# Side-chain substitutions in a minibinder against a VOC domain-containing protein

A helix that exposes alanines gives a binder little to hold: nonpolar side chains must fit closely over small methyl groups while the charged groups and backbone around them stay satisfied. The site on this target, a VOC domain-containing protein, posed that problem. All structures and outcomes were computed predictions, with nothing measured in the laboratory.

Target sequence: MKRRIALTTLLVADYDAAIAWYTGALGFQVLEDRALGEGKRWVVIGPGSTQDAGLLLAQPADAAQQARIGDQTGGRVDHFLYTDDFWRDHAAMQAFGVEFLETPREEPYGTVAVFRDLYGTKWDLLEPKQ

Starting binder sequence: MEEKIEELIEKILKGKNIEKYAEELLEYADKKGASVETVVRVLKRVVKKRGMPEKYLERAEILEEGKKKSEGLSVKHVVNAVAGIAKKYNQ

A model of the two together, with the target as the first chain:
């Protein structure tokens, strides 16, 4: 039996603004982008190929969802971006203008620092130890 | 080679057609085998020459320091950062 979690939903205010930020700041790719009619789009972004896990961008359907942009987990770290080269990505992201909330930490499990995305959502940038 | 890199960085920083000129810069730098160090040095020179706010020089210095910590920092990362600077500066 083969199963995987393929997508998780990321609430965004605007599809194109989010695409621009995540592709520029994090080096993500647009994996899918197609119209669903009535102003809705199917937009998937991620760091890898279409076979990797991705983020489905969704605009809020109502005020309750609107209030959750940047706050889907109530201030916990939402996402964990694993990298094969922490200092490469840390420098590139900082130079782009990404806000890191701490100086990098060397932990038993790897090198890590928390950053905020364009909506204030917290992410870990993590290079796992081998 | 540096003169063309400088010309393209200046075009990017003017804020019109940022993606077009960033793509041209990456293509030119790849074709000529320009190093990260060369592109960053030229970026720093342009930021100073234009009298841009100190925070943009600091971003260029972050790239310089980052290259010392990681050989994986590429010209593409530098070009993307120039585009990010340009977008913010021209808001």
């Amino acid at each position: 039996m083969k199963r995987r979690i393929a997508l998780t939903t990321l609430l965004v205010a605007d599809y194109d603004a989010a695409i621009a930020w995540y592709t520029g700041a994090l080096g993500f790719q647009v994996l899918e982008d197609r119209a669903l009619g009535e102003g809705k789009r199917w937009v998937v972004i991620g760091p890898g190929s279409t076979q990797d896990a991705g983020l489905l961008l969704a605009q809020p359907a109502d005020a309750a969802q609107q209030a959750r942009i940047g706050d889907q987990t109530g201030g916990r770290v939402d996402h964990f971006l694993y990298t094969d080269d922490f200092w490469r990505d840390h420098a590139a992201m900082q130079a782009f203008g990404v806000e890191f909330l701490e100086t990098p930490r060397e932990e038993p499990y790897g090198t890590v620092a928390v950053f905020r995305d364009l909506y204030g959502t917290k992410w870990d940038l993590l290079e796992p130890k081998q | 080679m540096e003169e063309k890199i400088e010309e393209l960085i200046e075009k990017i920083l003017k804020g019109k057609n940022i993606e077009k000129y960033a793509e041209e810069l990456l293509e030119y730098a790849d074709k000529k085998g320009a190093s990260v160090e060369t592109v960053v040095r030229v970026l720093k020179r342009v930021v100073k020459k234009r009298g841009m706010p100190e925070k943009y020089l600091e971003r260029a210095e972050i790239l310089e320091e980052g290259k010392k910590k990681s050989e994986g920092l590429s010209v593409k990362h530098v070009v993307n950062a120039v585009a990010g600077i340009a977008k913010k500066y021209n808001q």

The starting binder laid helices 4 and 5 and their connecting loop across target residues D85 to F96. Below, residues belong to the binder unless labelled as the target's.

## The helical face and its flanks

The first design changed L to M at position 63, which lay against target A95, and L to F at position 73, which touched target R88 and A92. Predicted affinity improved, and both substitutions were kept. M63 still met target A95, F73 covered target A91 and A92, and N80 gained a hydrogen bond to the backbone of target G24. The ring may have suited the flat alanine patch, although neither substitution was tested alone.

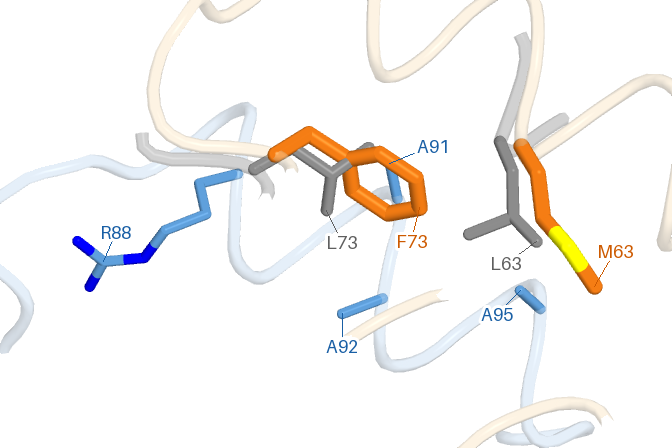
L to F at position 73 and L to M at position 63, with old side chains gray, new ones orange and target R88, A91, A92 and A95 blue. Here and below, any dashes link polar atoms that lie close in one sampled model; the description keeps to bonds found in a majority of the models.

Next came I to K at position 62, G to K at position 72 and N to G at position 80. I62 had rested on target A91, Q94 and A95, G72 had grazed target D85 and R88, and N80 had bonded to target G24. Grafting these onto the best design so far greatly loosened its predicted grip. No reliable pose emerged, perhaps because lysine suited neither the alanine patch nor a neighbouring arginine.

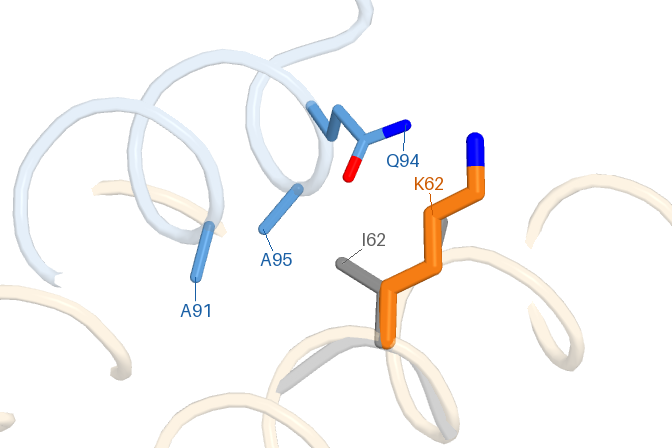
I to K at position 62, overlaid on the earlier pose beside target A91, Q94 and A95.

R to Y at position 59 was paired with N to E at position 80. R59 had lain on target A95 and hydrogen-bonded to the backbone of target F96, as N80 had to that of target G24. This variant was predicted to be a far weaker binder and could not be placed with confidence. Both backbone bonds may have been lost.

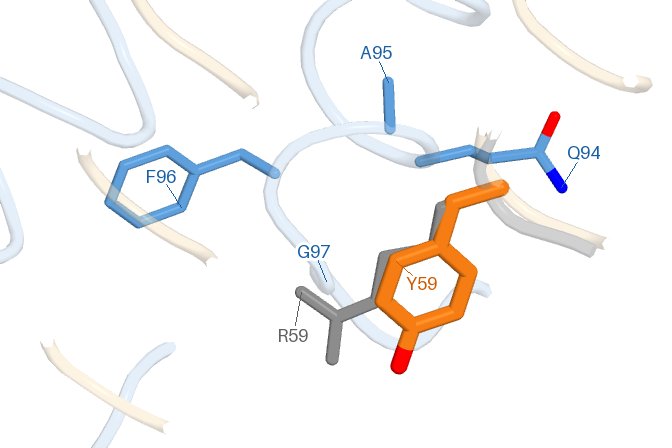
R to Y at position 59, overlaid on the earlier pose near target Q94 to G97.

Another design combined F to W at position 73, over target A91 and A92, with H to D at position 77, over target R88 and A92. Computed affinity fell sharply, leaving the pose uncertain. The indole may have been too large, or aspartate costly to bury against alanine.

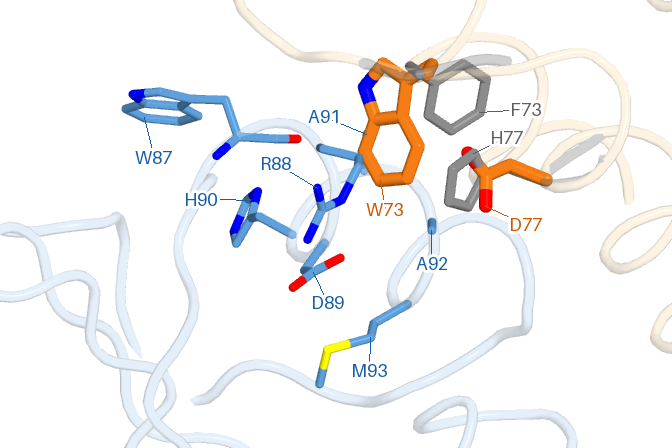
F to W at position 73 and H to D at position 77, overlaid on the earlier pose by target R88, A91 and A92.

## The connecting loop and adjoining helices

G to S at position 72 replaced the glycine bordering target D85 and R88, while A to K at position 83 replaced a residue with no stable contact. The pair tightened the modelled grip and was carried forward. S72 hydrogen-bonded to target D85 and R88, K83 brushed target G24 and F96, and F73 reached target R88. S70 lost contact with target W87, and N80 lost its backbone bond. A small hydroxyl that both donates and accepts plausibly suited the aspartate and arginine, though K83 may have contributed.

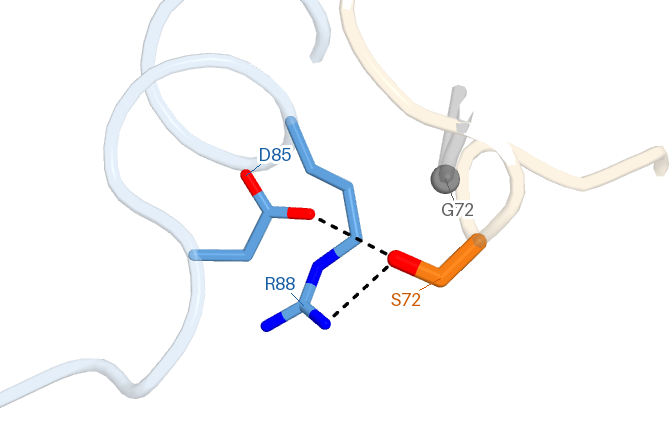
G to S at position 72, with target D85 and R88.

The following design changed R to L at position 59, F to L at position 73 and G to A at position 84. R59 had bonded to target F96, which G84 skimmed, and F73 had covered target R88, A91 and A92. The result was expected to bind far more weakly and had no dependable pose. Leucine's side chain cannot donate arginine's hydrogen bond, which was one possible cause.

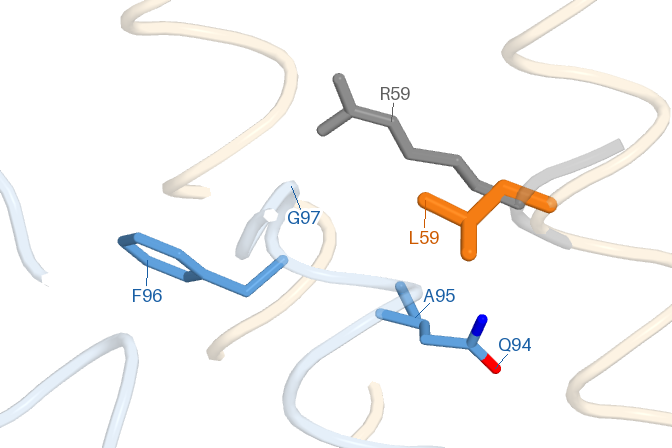
R to L at position 59, overlaid on the earlier pose near target Q94 to G97.

K to F at position 67, which had no steady partner, accompanied N to G at position 80, which by then rested on target G24. Predicted affinity declined. F67 found no partner either, and G80 only grazed target F96, although R59 gained a bond to the backbone of target A95. Glycine may have cost both packing and helix stability.

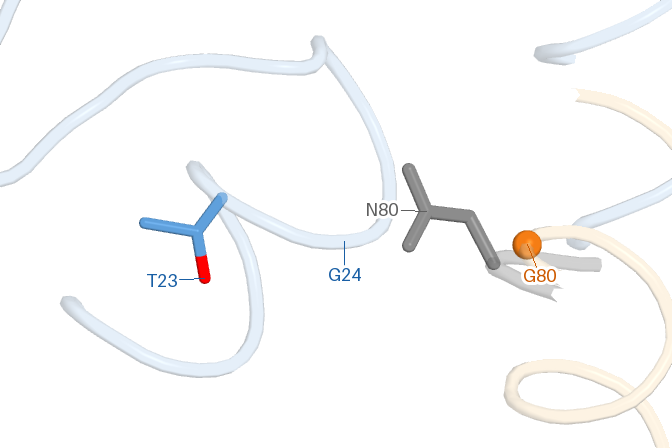
N to G at position 80, with target T23 and G24.

R to W at position 59 and H to W at position 77 replaced residues touching target A95 and F96, and target R88 and A92, respectively. Together they severely loosened the predicted grip, and no pose was trustworthy. This shallow surface may have offered no room for the indoles.

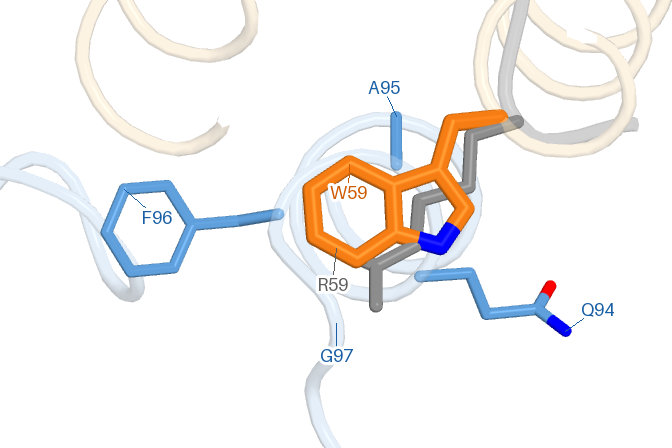
R to W at position 59, with target Q94 to G97.

In the loop, S to D at position 70 came with F to W at position 73. S70 had hydrogen-bonded to target D85 and touched target R88, while F73 had covered target R88, A91 and A92. The variant was modelled as a much weaker binder, with uncertain placement. Repulsion between D70 and target D85 was a plausible cause, as was tryptophan's bulk.

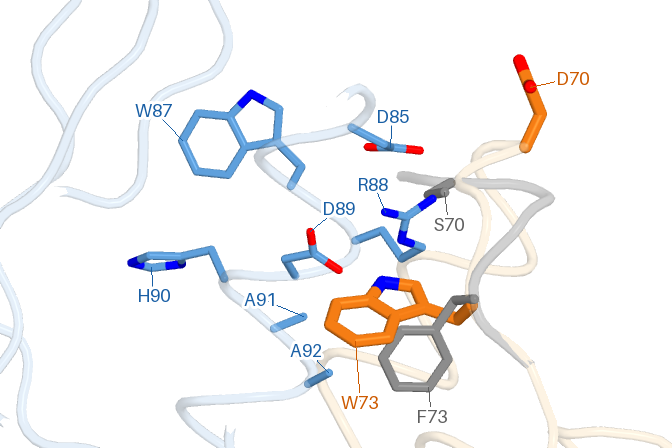
F to W at position 73 and S to D at position 70, overlaid on the earlier pose by target D85, R88, A91 and A92.

R to K at position 59, N to G at position 80 and A to L at position 81 were then combined. R59 had bonded to target F96, N80 had touched target G24, and A81 had sat on target A95. Computed affinity dropped steeply, without a reliable pose. Lysine may have kept arginine's charge without its bonding geometry, leucine may have crowded the interface, and glycine may have weakened the helix.

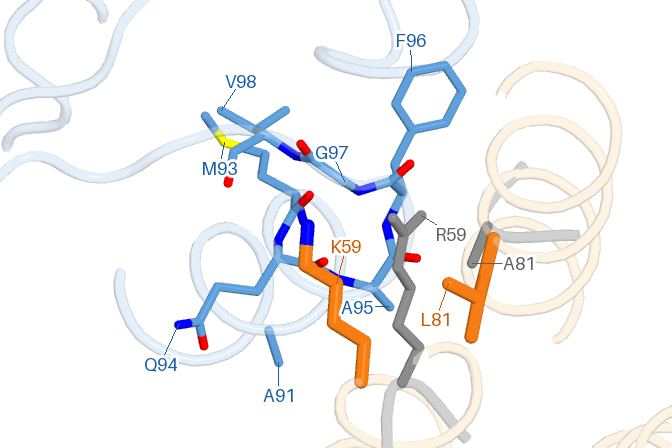
R to K at position 59 and A to L at position 81, overlaid on the earlier pose around target Q94, A95 and F96.

K to F at position 69, which leaned on target W87, was joined by I to S at position 85, which lightly touched target A95 and F96. Adding them to the best design so far greatly weakened its expected grip. No credible pose remained, so contacts could not explain the loss.

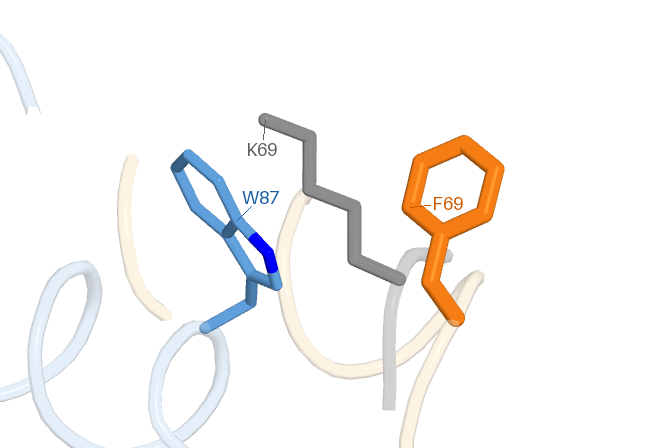
K to F at position 69, overlaid on the earlier pose beside target W87.

## The target helix and its C-terminal end

R to Y at position 59 was next paired with G to V at position 84. R59 had bonded to target F96, and G84 had skimmed it. This design was predicted to bind far more weakly. V84 packed against target F96, but Y59 only brushed target Q94, A95 and G97. S72 lost its bond to target R88, and N80 and A81 lost their packing, suggesting that the substitutions had shifted the binder.

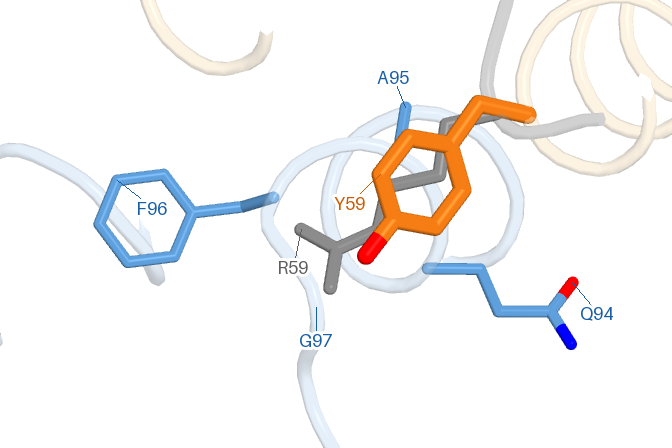
R to Y at position 59, with target Q94 to G97.

Another design changed M to L at position 63, F to L at position 73 and K to E at position 88. M63 had touched target A95, F73 had covered target R88, A91 and A92, and K88 had lacked a steady contact. Predicted affinity rose, and all three were retained. L63 stayed on target A95, L73 kept only target R88, E88 grazed target G97, and R59 added a bond to the backbone of target A95. Because the leucines reversed an earlier favourable pair, the gain may have come from E88 or from the changed context of S72 and K83.

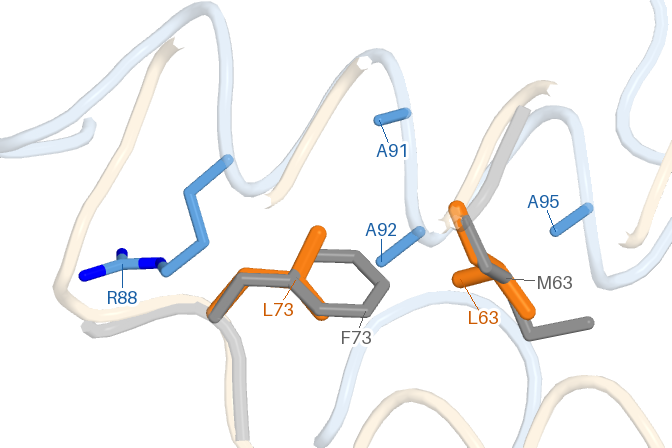
F to L at position 73 and M to L at position 63, with target R88, A91, A92 and A95.

R to V at position 59 and I to Q at position 62 followed. R59 had bonded to target A95 and F96, and I62 had rested on target A91 and Q94. These substitutions loosened the modelled grip drastically. V59 still touched target A95 but made neither bond, and Q62 made only glancing contacts. Both losses probably mattered.

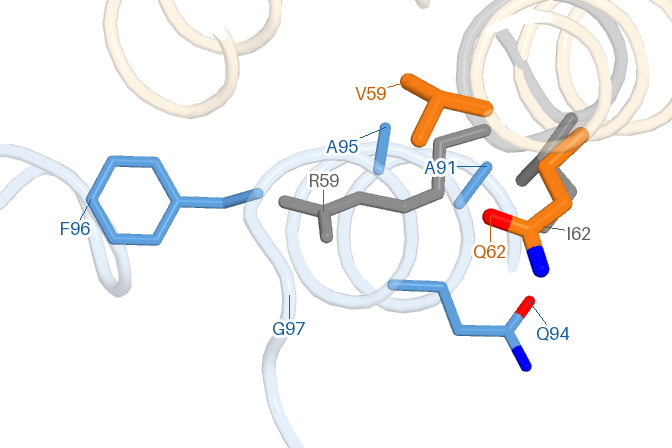
R to V at position 59 and I to Q at position 62, with target A91, Q94, A95 and F96.

L to Y at position 63, on target A95, was combined with K to E at position 83, at the fringe of target G24 and F96. The variant was computed to be a far weaker binder, with no settled pose. Crowding by tyrosine or the charge reversal could have been responsible.

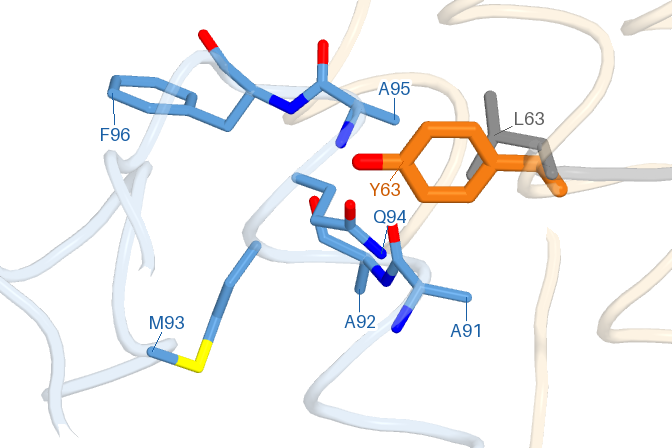
L to Y at position 63, overlaid on the earlier pose along target A91 to F96.

## The rim of the interface

S to T at position 72, K to R at position 83 and I to V at position 85 were made together. S72 had bonded to target D85 and R88, K83 had brushed target G24 and F96, and I85 had grazed target A95 and F96. Predicted affinity held roughly steady, and the substitutions were not adopted. T72 kept both bonds, and V85 kept its light contacts. R83 bonded to target T23 and the backbone of target A20, while R59 lost its bond to target A95, so gains and losses may have cancelled.

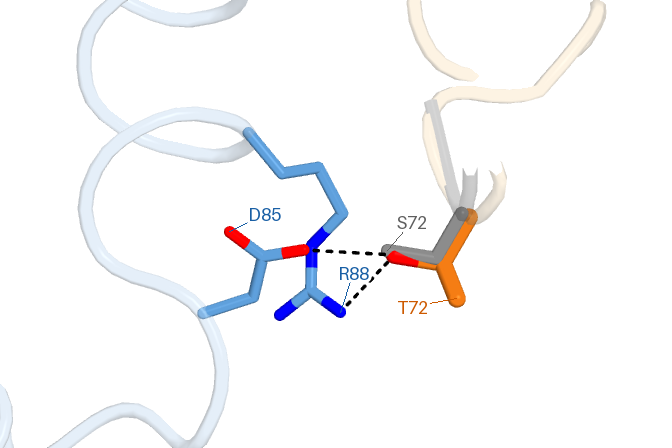
S to T at position 72, with target D85 and R88.

E to L at position 19, R to Y at position 59 and G to S at position 84 were also combined. E19 had skimmed target A20, R59 had bonded to target A95 and F96, and G84 had grazed target F96. Introducing them loosened the predicted grip. L19 had no steady contact, and Y59 lay on target A95 and G97. S84 and N80 bonded to the backbone of target F96 and G24, respectively, and S70 regained target W87. These gains apparently did not offset the loss of arginine's bonds.

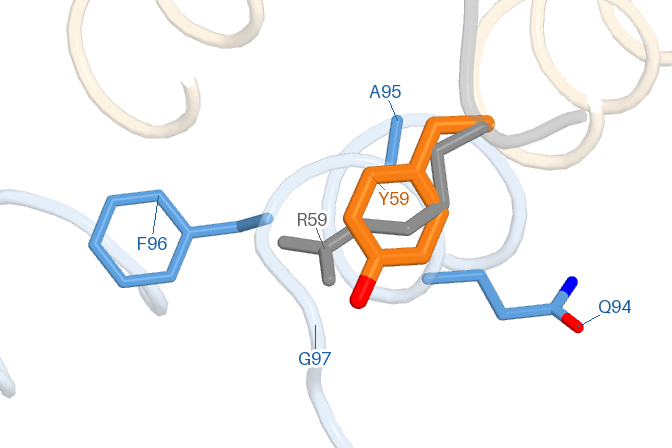
R to Y at position 59, beside target Q94 to G97.

## The whole interface

The best design overall was predicted to bind far better than the start. It differed by G to S at position 72, A to K at position 83 and K to E at position 88.

Final binder sequence: MEEKIEELIEKILKGKNIEKYAEELLEYADKKGASVETVVRVLKRVVKKRGMPEKYLERAEILEEGKKKSESLSVKHVVNAVKGIAKEYNQ

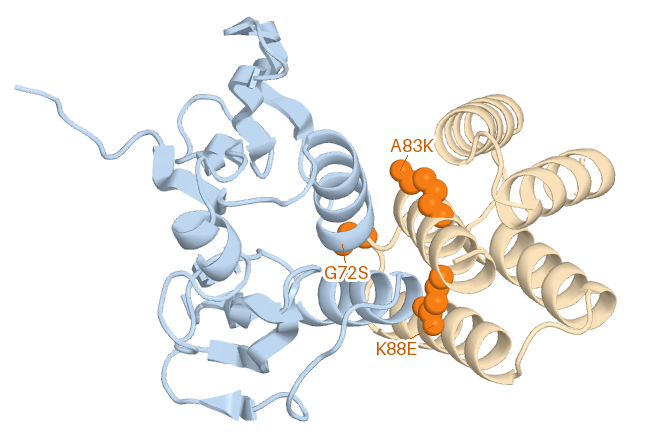
The final complex, with the target pale blue, the binder pale orange and side chains differing from the start as orange spheres.

The predictions favoured arginine at position 59, bonded to the backbone of target A95 and F96, and small hydroxyl side chains at positions 70 and 72, facing target D85 and R88. Between these polar anchors, they favoured moderately sized nonpolar residues at positions 62, 63 and 73, with H77 and the small A81 against the target helix. K69 on target W87 and N80 on target G24 completed the edges.

Substitutions always came in groups, so individual effects remained inferences. The predictions disfavoured every design that replaced R59, as well as those with tryptophan at position 73 or 77, tyrosine at 63, leucine at 81, aspartate at 70 or 77, a polar residue at 62, or glycine at 80.